# Interface replacements in a minibinder against a putative phosphatase-like protein

The target was a putative phosphatase-like protein from the TACK group, possibly a single domain of it.

Target sequence: MGDMAELCVKGVKIEVRHGSLLDLEVDAIVNPANSMLRMGGGVAGVIKRVGGEVIEREAVKHAPLPVGKAIATTAGRLKARYVIHSPTMETPGPTTREKVYKATYAALKLADEMGLRSIAFPGMGTGVGGLKPIEASEAMFEALVELLERGLRVERVVFVDLNERVVEAFREKLEELRGGLRE

Starting binder sequence: SLEEELLFYYRLGLGFKEKYKKIVKEYGPEELKEKIKELRAEIHHDVQKFKKIFLEMSPEQREKYKEVAFSMFDIADEYQQKLHDLRQELDAQ

Predicted complex (target, then binder):
């Protein structure tokens, strides 16, 4: 049957998946970082544990990195070519829709500037950052739509998470985007 | 001095472990949810103050205290994660 988990918009395939960010063969995966780029917990901690400490060693050379800026490092042992580190918080703790929007925008823009063909996002700000899945998904899709309108050259954007509530929020926003194209 | 102020907040950060242990030990589930919220806010506030001071330092001082800043963020990450996990456990009961 048809799969409602993907959509093409302006030459970009947008996918929603239930699964591990770390299993994807994409040019870059996104780390929802803090501004010192220490990778002690959450998604960042898992990326370091699986991909190797070299990822954190390269990242911290760019610290402090404010919300709204992104940098790329090696992906170490991960299947992706790069990790794009984009802070969702200045200090470990709560974040906001606006900060998640800025972090998503910065990561997409960096991938575009680097000439990458594919990028994958976990839920941004939904762990320690404290956003509800729908709040995070709304902010992330707002950033995506803004860049689609400006001419995003990335060919594939994947939204992926192990948390089913996050995946459902991504699917909801993808369907809203699909419906907006019909109108 | 900025150095004295920085190290003051760092010492507060070194205390987050004992504060965590105290609230887990002293409070039952109903009160613990509010204490988790309070401690998370306290950690966030103290690390924000630390970072503000760190950024006001000269480039030379920031290099000197770079490892202290990494340690402060590592401690904050750890206890914010522990508090998040604890709240998730309470919500599941």
């Amino acid at each position: 049957m048809g799969d409602m988990a993907e959509l093409c918009v302006k030459g970009v395939k947008i996918e929603v998946r239930h699964g591990s960010l770390l299993d994807l063969e994409v040019d870059a995966i996104v780390n929802p970082a803090n501004s010192m780029l220490r990778m002690g917990g959450g998604v960042a901690g898992v990326i370091k544990r699986v991909g190797g400490e070299v990822i954190e060693r390269e990242a911290v050379k760019h610290a402090p990195l404010p919300v709204g800026k992104a940098i790329a490092t090696t992906a170490g042992r991960l299947k992706a070519r790069y990790v794009i580190h984009s802070p969702t918080m200045e200090t470990p703790g709560p974040t906001t829709r606006e900060k998640v929007y800025k972090a998503t925008y910065a990561a997409l823009k960096l991938a575009d500037e680097m000439g990458l063909r594919s990028i994958a996002f976990p839920g941004m700000g939904t762990g320690v950052g404290g956003l509800k899945p729908i709040e995070a998904s709304e902010a992330m899709f707002e950033a995506l739509v803004e860049l689609l309108e400006r001419g995003l050259r990335v060919e594939r954007v994947v939204f992926v998470d192990l948390n089913e509530r996050v995946v459902e929020a991504f699917r909801e926003k993808l369907e809203e985007l699909r419906g907006g194209l019909r109108e | 001095s900025l150095e004295e102020e920085l190290l003051f907040y760092y010492r507060l950060g070194l205390g987050f472990k004992e504060k965590y242990k105290k609230i887990v030990k002293e409070y039952g589930p109903e009160e613990l949810k509010e204490k988790i919220k309070e401690l998370r806010a306290e950690i966030h506030h103290d690390v924000q103050k630390f970072k503000k001071i760190f950024l006001e330092m000269s480039p030379e001082q920031r290099e000197k205290y770079k490892e202290v800043a990494f340690s402060m963020f590592d401690i904050a990450d750890e206890y914010q994660q522990k508090l998040h996990d604890l709240r998730q456990e309470l919500d599941a009961q």

All structures and binding outcomes here were predicted by a model, and none was measured experimentally.

## The helix faces against the target's T91 and P92

The first variant carried D77→S in the binder's third helix, where the aspartate had hydrogen-bonded to the target's N34 and rested against its P92. It scored far above the starting design and became the parent, the design on which further replacements were made. The serine lost the hydrogen bond, stayed against P92 and reached the target's G40. Elsewhere, binder Q48 met target T91, binder Q80 left target G93, and binder D74 came near the like charge of target E56. Burying a carboxylate here may have cost more than its hydrogen bond repaid, so that a small neutral side chain fitted better.

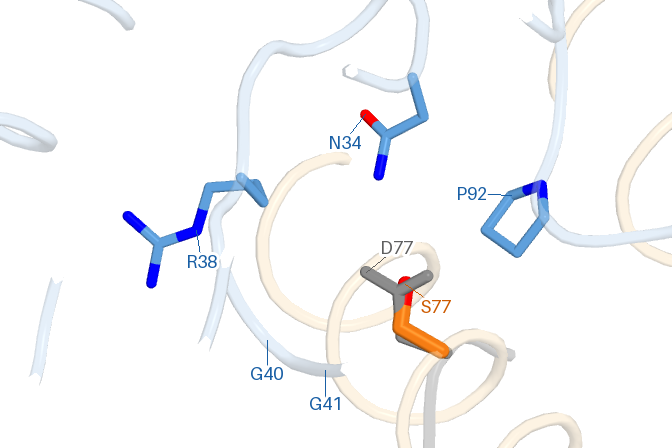
D77→S is shown with the old side chain in gray, the new one in orange, and target residues N34, R38, G40, G41 and P92 in blue. The close-ups each come from a single predicted structure, whose polar contacts are dashed; a bond that most other predictions lack is treated as absent in the text.

V47→A in the second helix was paired with A69→K in the third. The valine had lain against the target's T91, while the alanine had only grazed its M36. The pair scored far below the parent. The model could not place this binder with confidence, leaving no new contacts to interpret. Lost packing at position 47 or a long, charged side chain at 69 could each have been responsible.

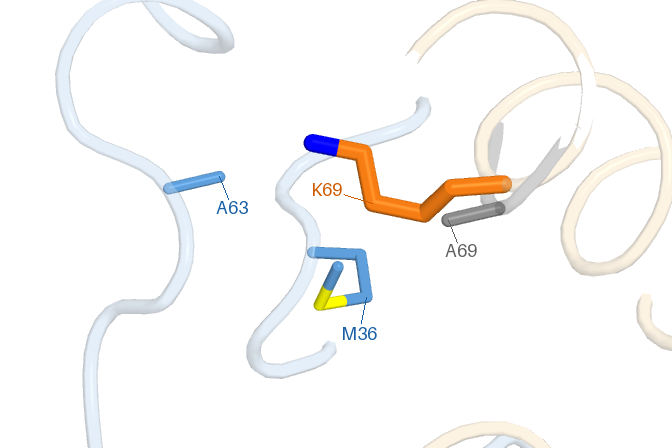
A69→K is shown with the target's M36 and A63.

Q81→N shortened a third-helix glutamine that had hydrogen-bonded to the backbone of target G42 and touched target V128. This variant came in below the parent. The asparagine kept both interactions and added contact with target G41, while binder Q48 lost its contact with target T91. The shorter side chain may have shifted the binder in reaching the same partners, though the local contacts did not explain the drop.

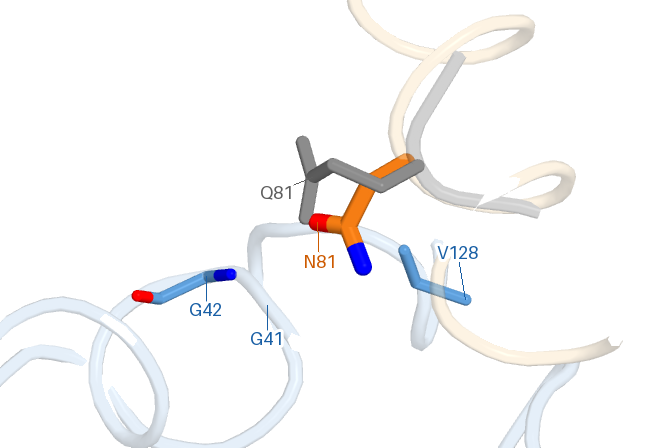
Q81→N appears beside target residues G41, G42 and V128.

One position earlier, Q80→H replaced a glutamine that had hydrogen-bonded to the backbone of target P92 and lain against both that proline and target V128. The result was far below the parent, and no reliable binding arrangement emerged. As the only replacement, it marked position 80 as sensitive. A rigid ring probably could not follow the path of the flexible glutamine between these target loops.

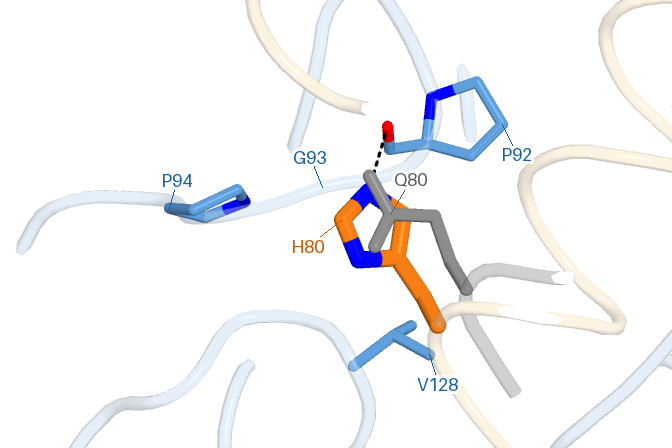
Q80→H is drawn with the target's P92, G93, P94 and V128.

The next variant combined R40→L with S77→H. The arginine, in the second helix, had hydrogen-bonded to the backbone of target V128, and the serine had sat against target G40 and P92. It scored far below the parent, with its placement on the target uncertain. Histidine may have been too large for the space that suited serine, although the loss of the arginine could also have mattered.

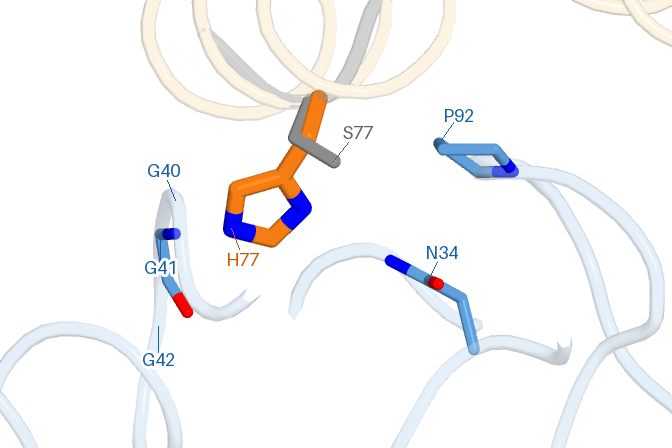
S77→H is laid onto the parent's pose, with target residues N34, G40, G41, G42 and P92.

R40→F and H44→I changed neighboring turns of the second helix. They removed the arginine that bonded to target V128 and a histidine that had hydrogen-bonded to target T91 while touching target G93 and P94. Together they fell far below the parent, and the model found no trustworthy pose. Both replacements exchanged a hydrogen-bonding side chain for a bulky nonpolar one, but their effects could not be separated.

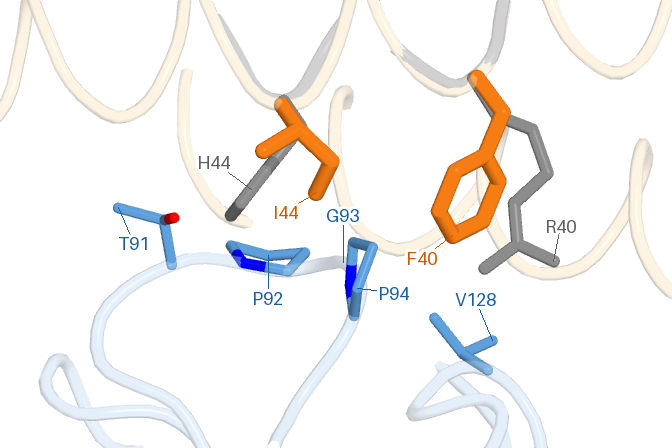
H44→I and R40→F are overlaid on the parent's pose near the target's T91, P92, G93, P94 and V128.

H44→F came with Q80→M. The histidine had bonded to target T91 and the glutamine to the backbone of target P92. This variant scored about level with the parent and was not kept. Both hydrogen bonds disappeared, as did the one from binder Q81 to target G42. However, the phenylalanine still covered target G93 and P94, and the methionine lay along target P92, G93 and V128. Nonpolar packing apparently made up for the lost bonds, and methionine, unbranched and flexible like glutamine, may have fitted where histidine had not.

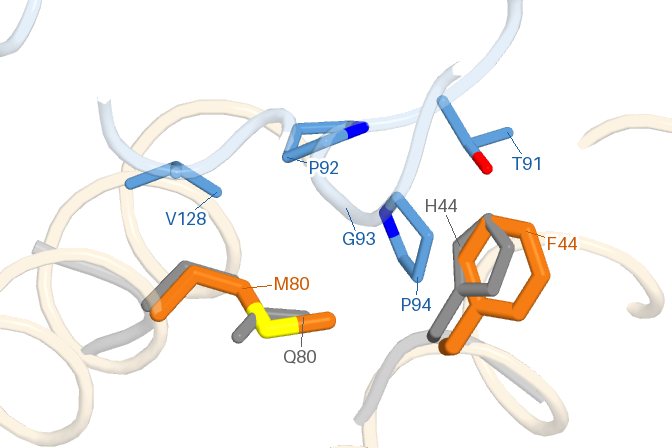
H44→F and Q80→M are shown with target residues T91, P92, G93, P94 and V128.

## Around the target's M36, R38 and E90

F54→V and F70→N each replaced an aromatic ring. Binder F54, in the second helix, had only brushed target M36, whereas F70, in the third, had rested on target M36, R38 and V60. The variant scored far below the parent and could not be confidently positioned. Loss of the broad nonpolar contact at 70 seemed the likelier cause, but F70→N was never tried alone.

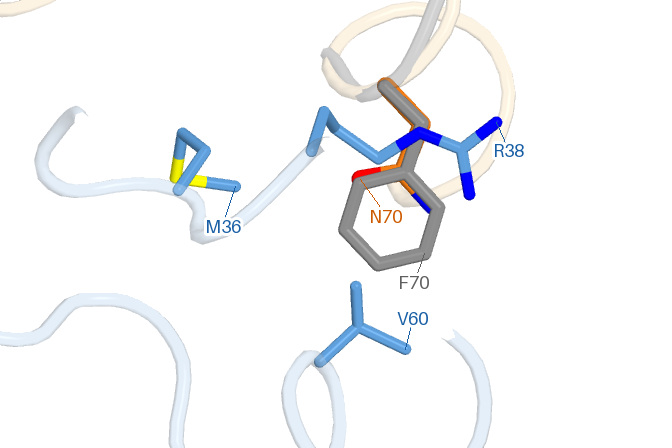
F70→N is superimposed on the parent's pose beside the target's M36, R38 and V60.

K51→L was made together with Q81→H. The second-helix lysine had formed a salt bridge with target E90, hydrogen-bonded to target S35 and the E90 backbone, and touched target T91. The glutamine had bonded to the backbone of target G42 and touched target V128. Scoring above the parent, this variant took its place, so both replacements were carried forward with D77→S.

The leucine gave up the polar interactions and lay against target E90 and T91. The histidine kept the backbone bond while fitting against target G41, G42 and V128, and binder F54 settled onto target M36. The lysine's bonds may have barely repaid the cost of shedding water, or the flat histidine ring may have suited the exposed glycine backbone. Neither replacement could be credited alone.

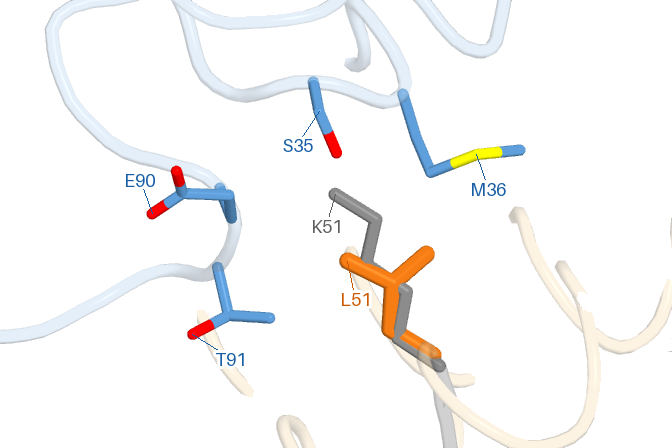
K51→L appears with target residues S35, M36, E90 and T91.

In the new parent, F54→D replaced the ring that now leaned on target M36. It scored below the parent. The aspartate hardly reached the methionine, and a short, charged side chain was probably a poor partner for that nonpolar surface.

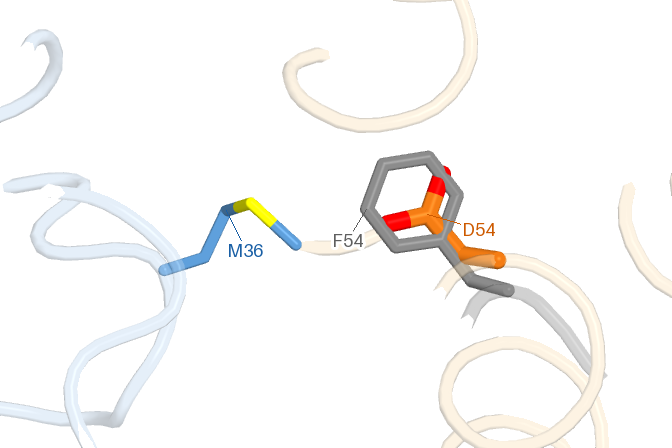
F54→D is shown next to the target's M36.

D74→F removed a third-helix aspartate that had formed a salt bridge with target R38 while lying near the negative charge of target E56. This variant also ended below the parent. The phenylalanine spread over target R38, M39 and G40, and binder F70 gained a backbone hydrogen bond with R38 and contact with target A63. The salt bridge seemed to be worth more than the added contacts and the relief of charge repulsion together.

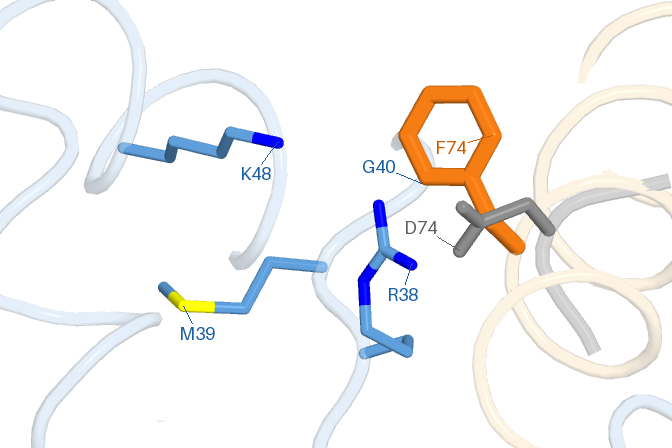
D74→F is drawn with target residues R38, M39, G40 and K48.

## Along the target's E90–P94 loop and V128

H44→A was combined with L51→H. The histidine at 44 had bonded to target T91 and touched target G93 and P94, and the leucine had lain against target E90 and T91. The variant scored about the same as the parent, which was retained. The alanine only skimmed target P92 and P94, while the new histidine hydrogen-bonded to target S35 and met target M36 and T91. Binder V47 gained target P92, and binder F73 lost target R38. Either the ring at 44 contributed little, or the new contacts offset its removal.

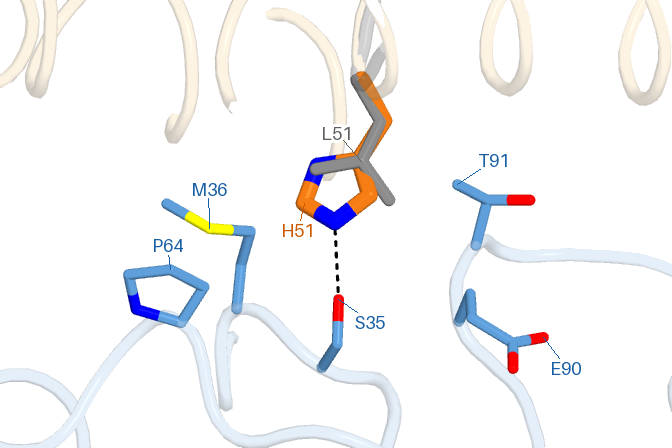
L51→H is shown among the target's S35, M36, P64, E90 and T91.

H44→Y put a larger ring in place of the histidine beside target T91, G93 and P94. It scored neither clearly above nor clearly below the parent. The tyrosine touched only P94, and binder Q48 formed a hydrogen bond to T91, perhaps standing in for the one lost.

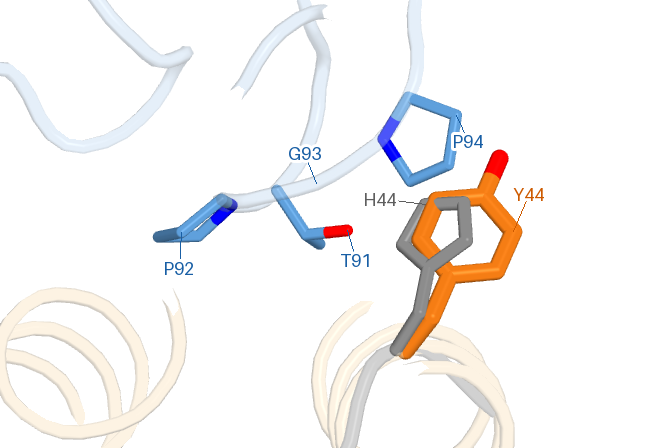
H44→Y appears with target residues T91, P92, G93 and P94.

R40→I and F54→I replaced the arginine bonded to the backbone of target V128 and the ring resting on target M36. The pair came out roughly even with the parent. Binder I40 met target P94, whereas I54 made no lasting contact. Binder H84 gained target V128, and binder F73 lost target R38. Neither original interaction appeared essential in this combination, which suggested that F54→D had suffered from the aspartate itself as well as from any lost packing.

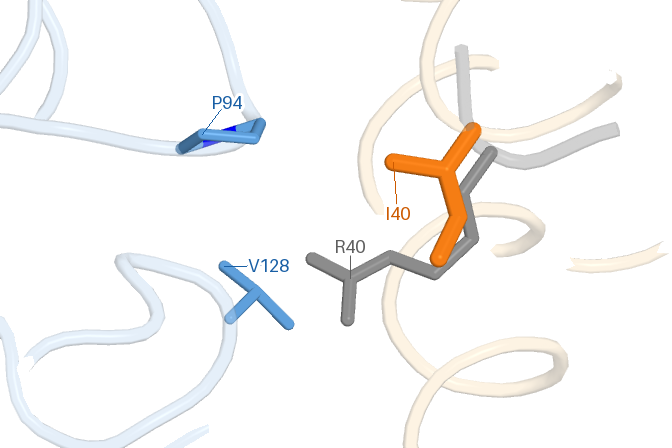
R40→I is drawn beside the target's P94 and V128.

F73→Y added a hydroxyl to a central third-helix ring that had touched target N34, M36, R38, T91 and P92. The variant scored on a par with the parent. The tyrosine preserved those contacts and hydrogen-bonded to the backbone of target E90, while binder H44 and A69 gained packing against target T91 and M36, respectively. The new bond may only have repaid the cost of taking the hydroxyl out of water.

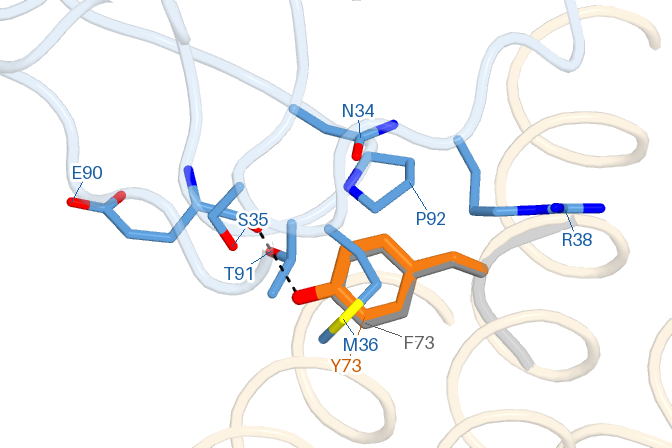
F73→Y is shown with target residues N34, S35, M36, R38, E90, T91 and P92.

F70→V accompanied Q80→W. The phenylalanine had covered target M36, R38 and V60, and the glutamine had lain against target P92 and V128, bonding to the proline's backbone. This variant scored far below the parent. The valine reached only R38. The tryptophan touched target P92, G93, P94 and V128 and bonded to the V128 backbone.

Nearby, binder R40 lost its bond to that backbone, binder H44 switched its bond from target T91 to the P92 backbone, and binder F73 left target N34, although binder V47 and H84 gained contacts. Uncovering M36 and V60, wedging a large ring between the loops, or both could have caused the drop.

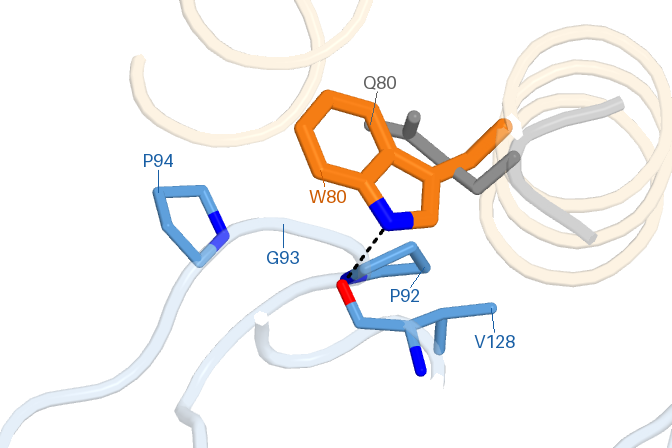
Q80→W appears beside the target's P92, G93, P94 and V128.

V47→I slightly enlarged the side chain lying against target T91. It scored about level with the parent. The isoleucine touched the same threonine and apparently found nothing more to fill.

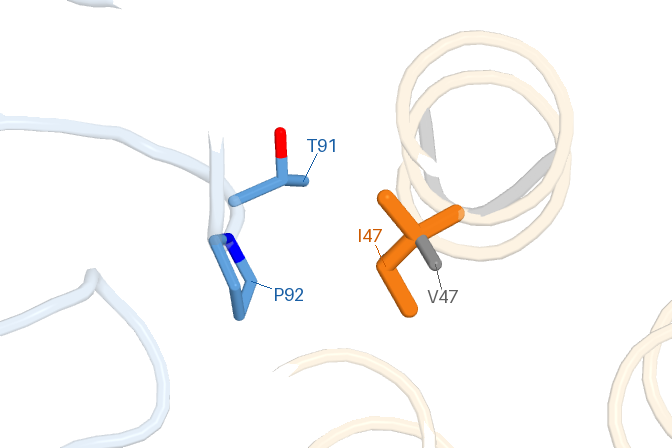
V47→I is drawn with target residues T91 and P92.

H44→F was then made alone, replacing the histidine that bonded to target T91 and touched target G93 and P94. The outcome was essentially unchanged, and the parent stayed. The phenylalanine kept the G93 and P94 contacts without the hydrogen bond, suggesting that this bond added little to predicted binding.

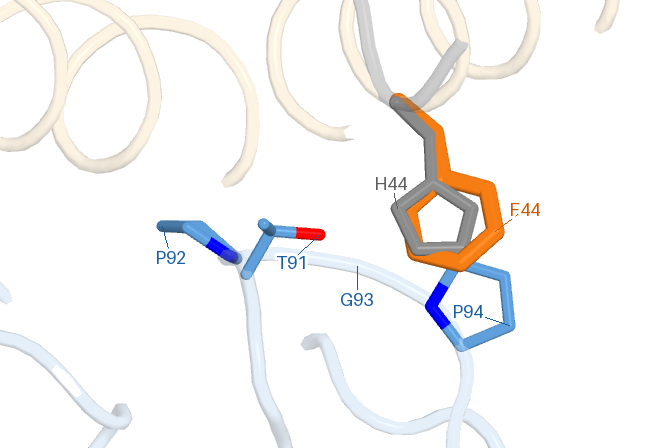
H44→F is shown with the target's T91, P92, G93 and P94.

## The whole interface

The best design carried D77→S, K51→L and Q81→H. It scored far above the starting design, and its interface was predicted with confidence.

Final binder sequence: SLEEELLFYYRLGLGFKEKYKKIVKEYGPEELKEKIKELRAEIHHDVQKFLKIFLEMSPEQREKYKEVAFSMFDIASEYQHKLHDLRQELDAQ

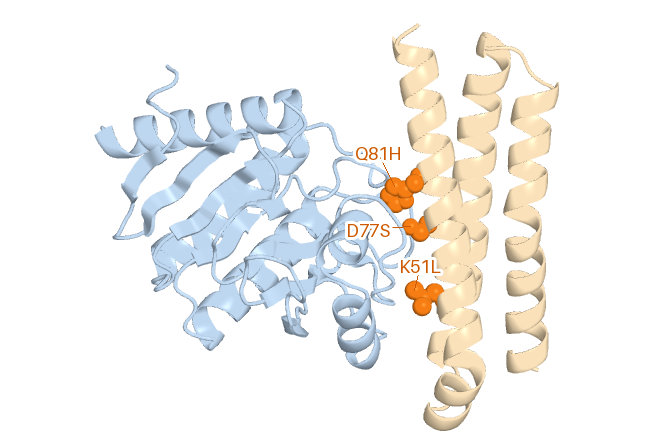
The whole final complex is shown with the target in pale blue, the binder in pale orange, and the side chains from K51→L, D77→S and Q81→H as orange spheres.

The predictions favored a binder whose second and third helices lay against the target's loops around M36, P92 and V128. The clearest preference was for a small, neutral serine at binder position 77, next to target P92. They also favored binder L51 and H81 as a pair, with the leucine against target E90 and T91 and the histidine against target G41, G42 and V128, and an aspartate at 74 opposite target R38. Binder position 80 appeared to need a slender, flexible side chain such as glutamine or methionine. Aromatic rings at binder positions 70 and 73 covered the region around target M36, although the evidence for F70 came only from paired replacements, and 73 was tried only as phenylalanine or tyrosine.

Other binder positions were more forgiving in the predictions: 44 accepted other aromatic rings, 47 accepted isoleucine, and 40 and 54 accepted isoleucines together, all without gain. The predictions disfavored aspartate at 54 or 77, phenylalanine at 74, histidine at 80 and asparagine at 81, along with the combinations that shrank V47 or F70, put histidine at 77, or joined F40 with I44. Overall, they favored side chains suited in size and charge to their surroundings, and an extra contact or hydrogen bond did not reliably improve predicted binding.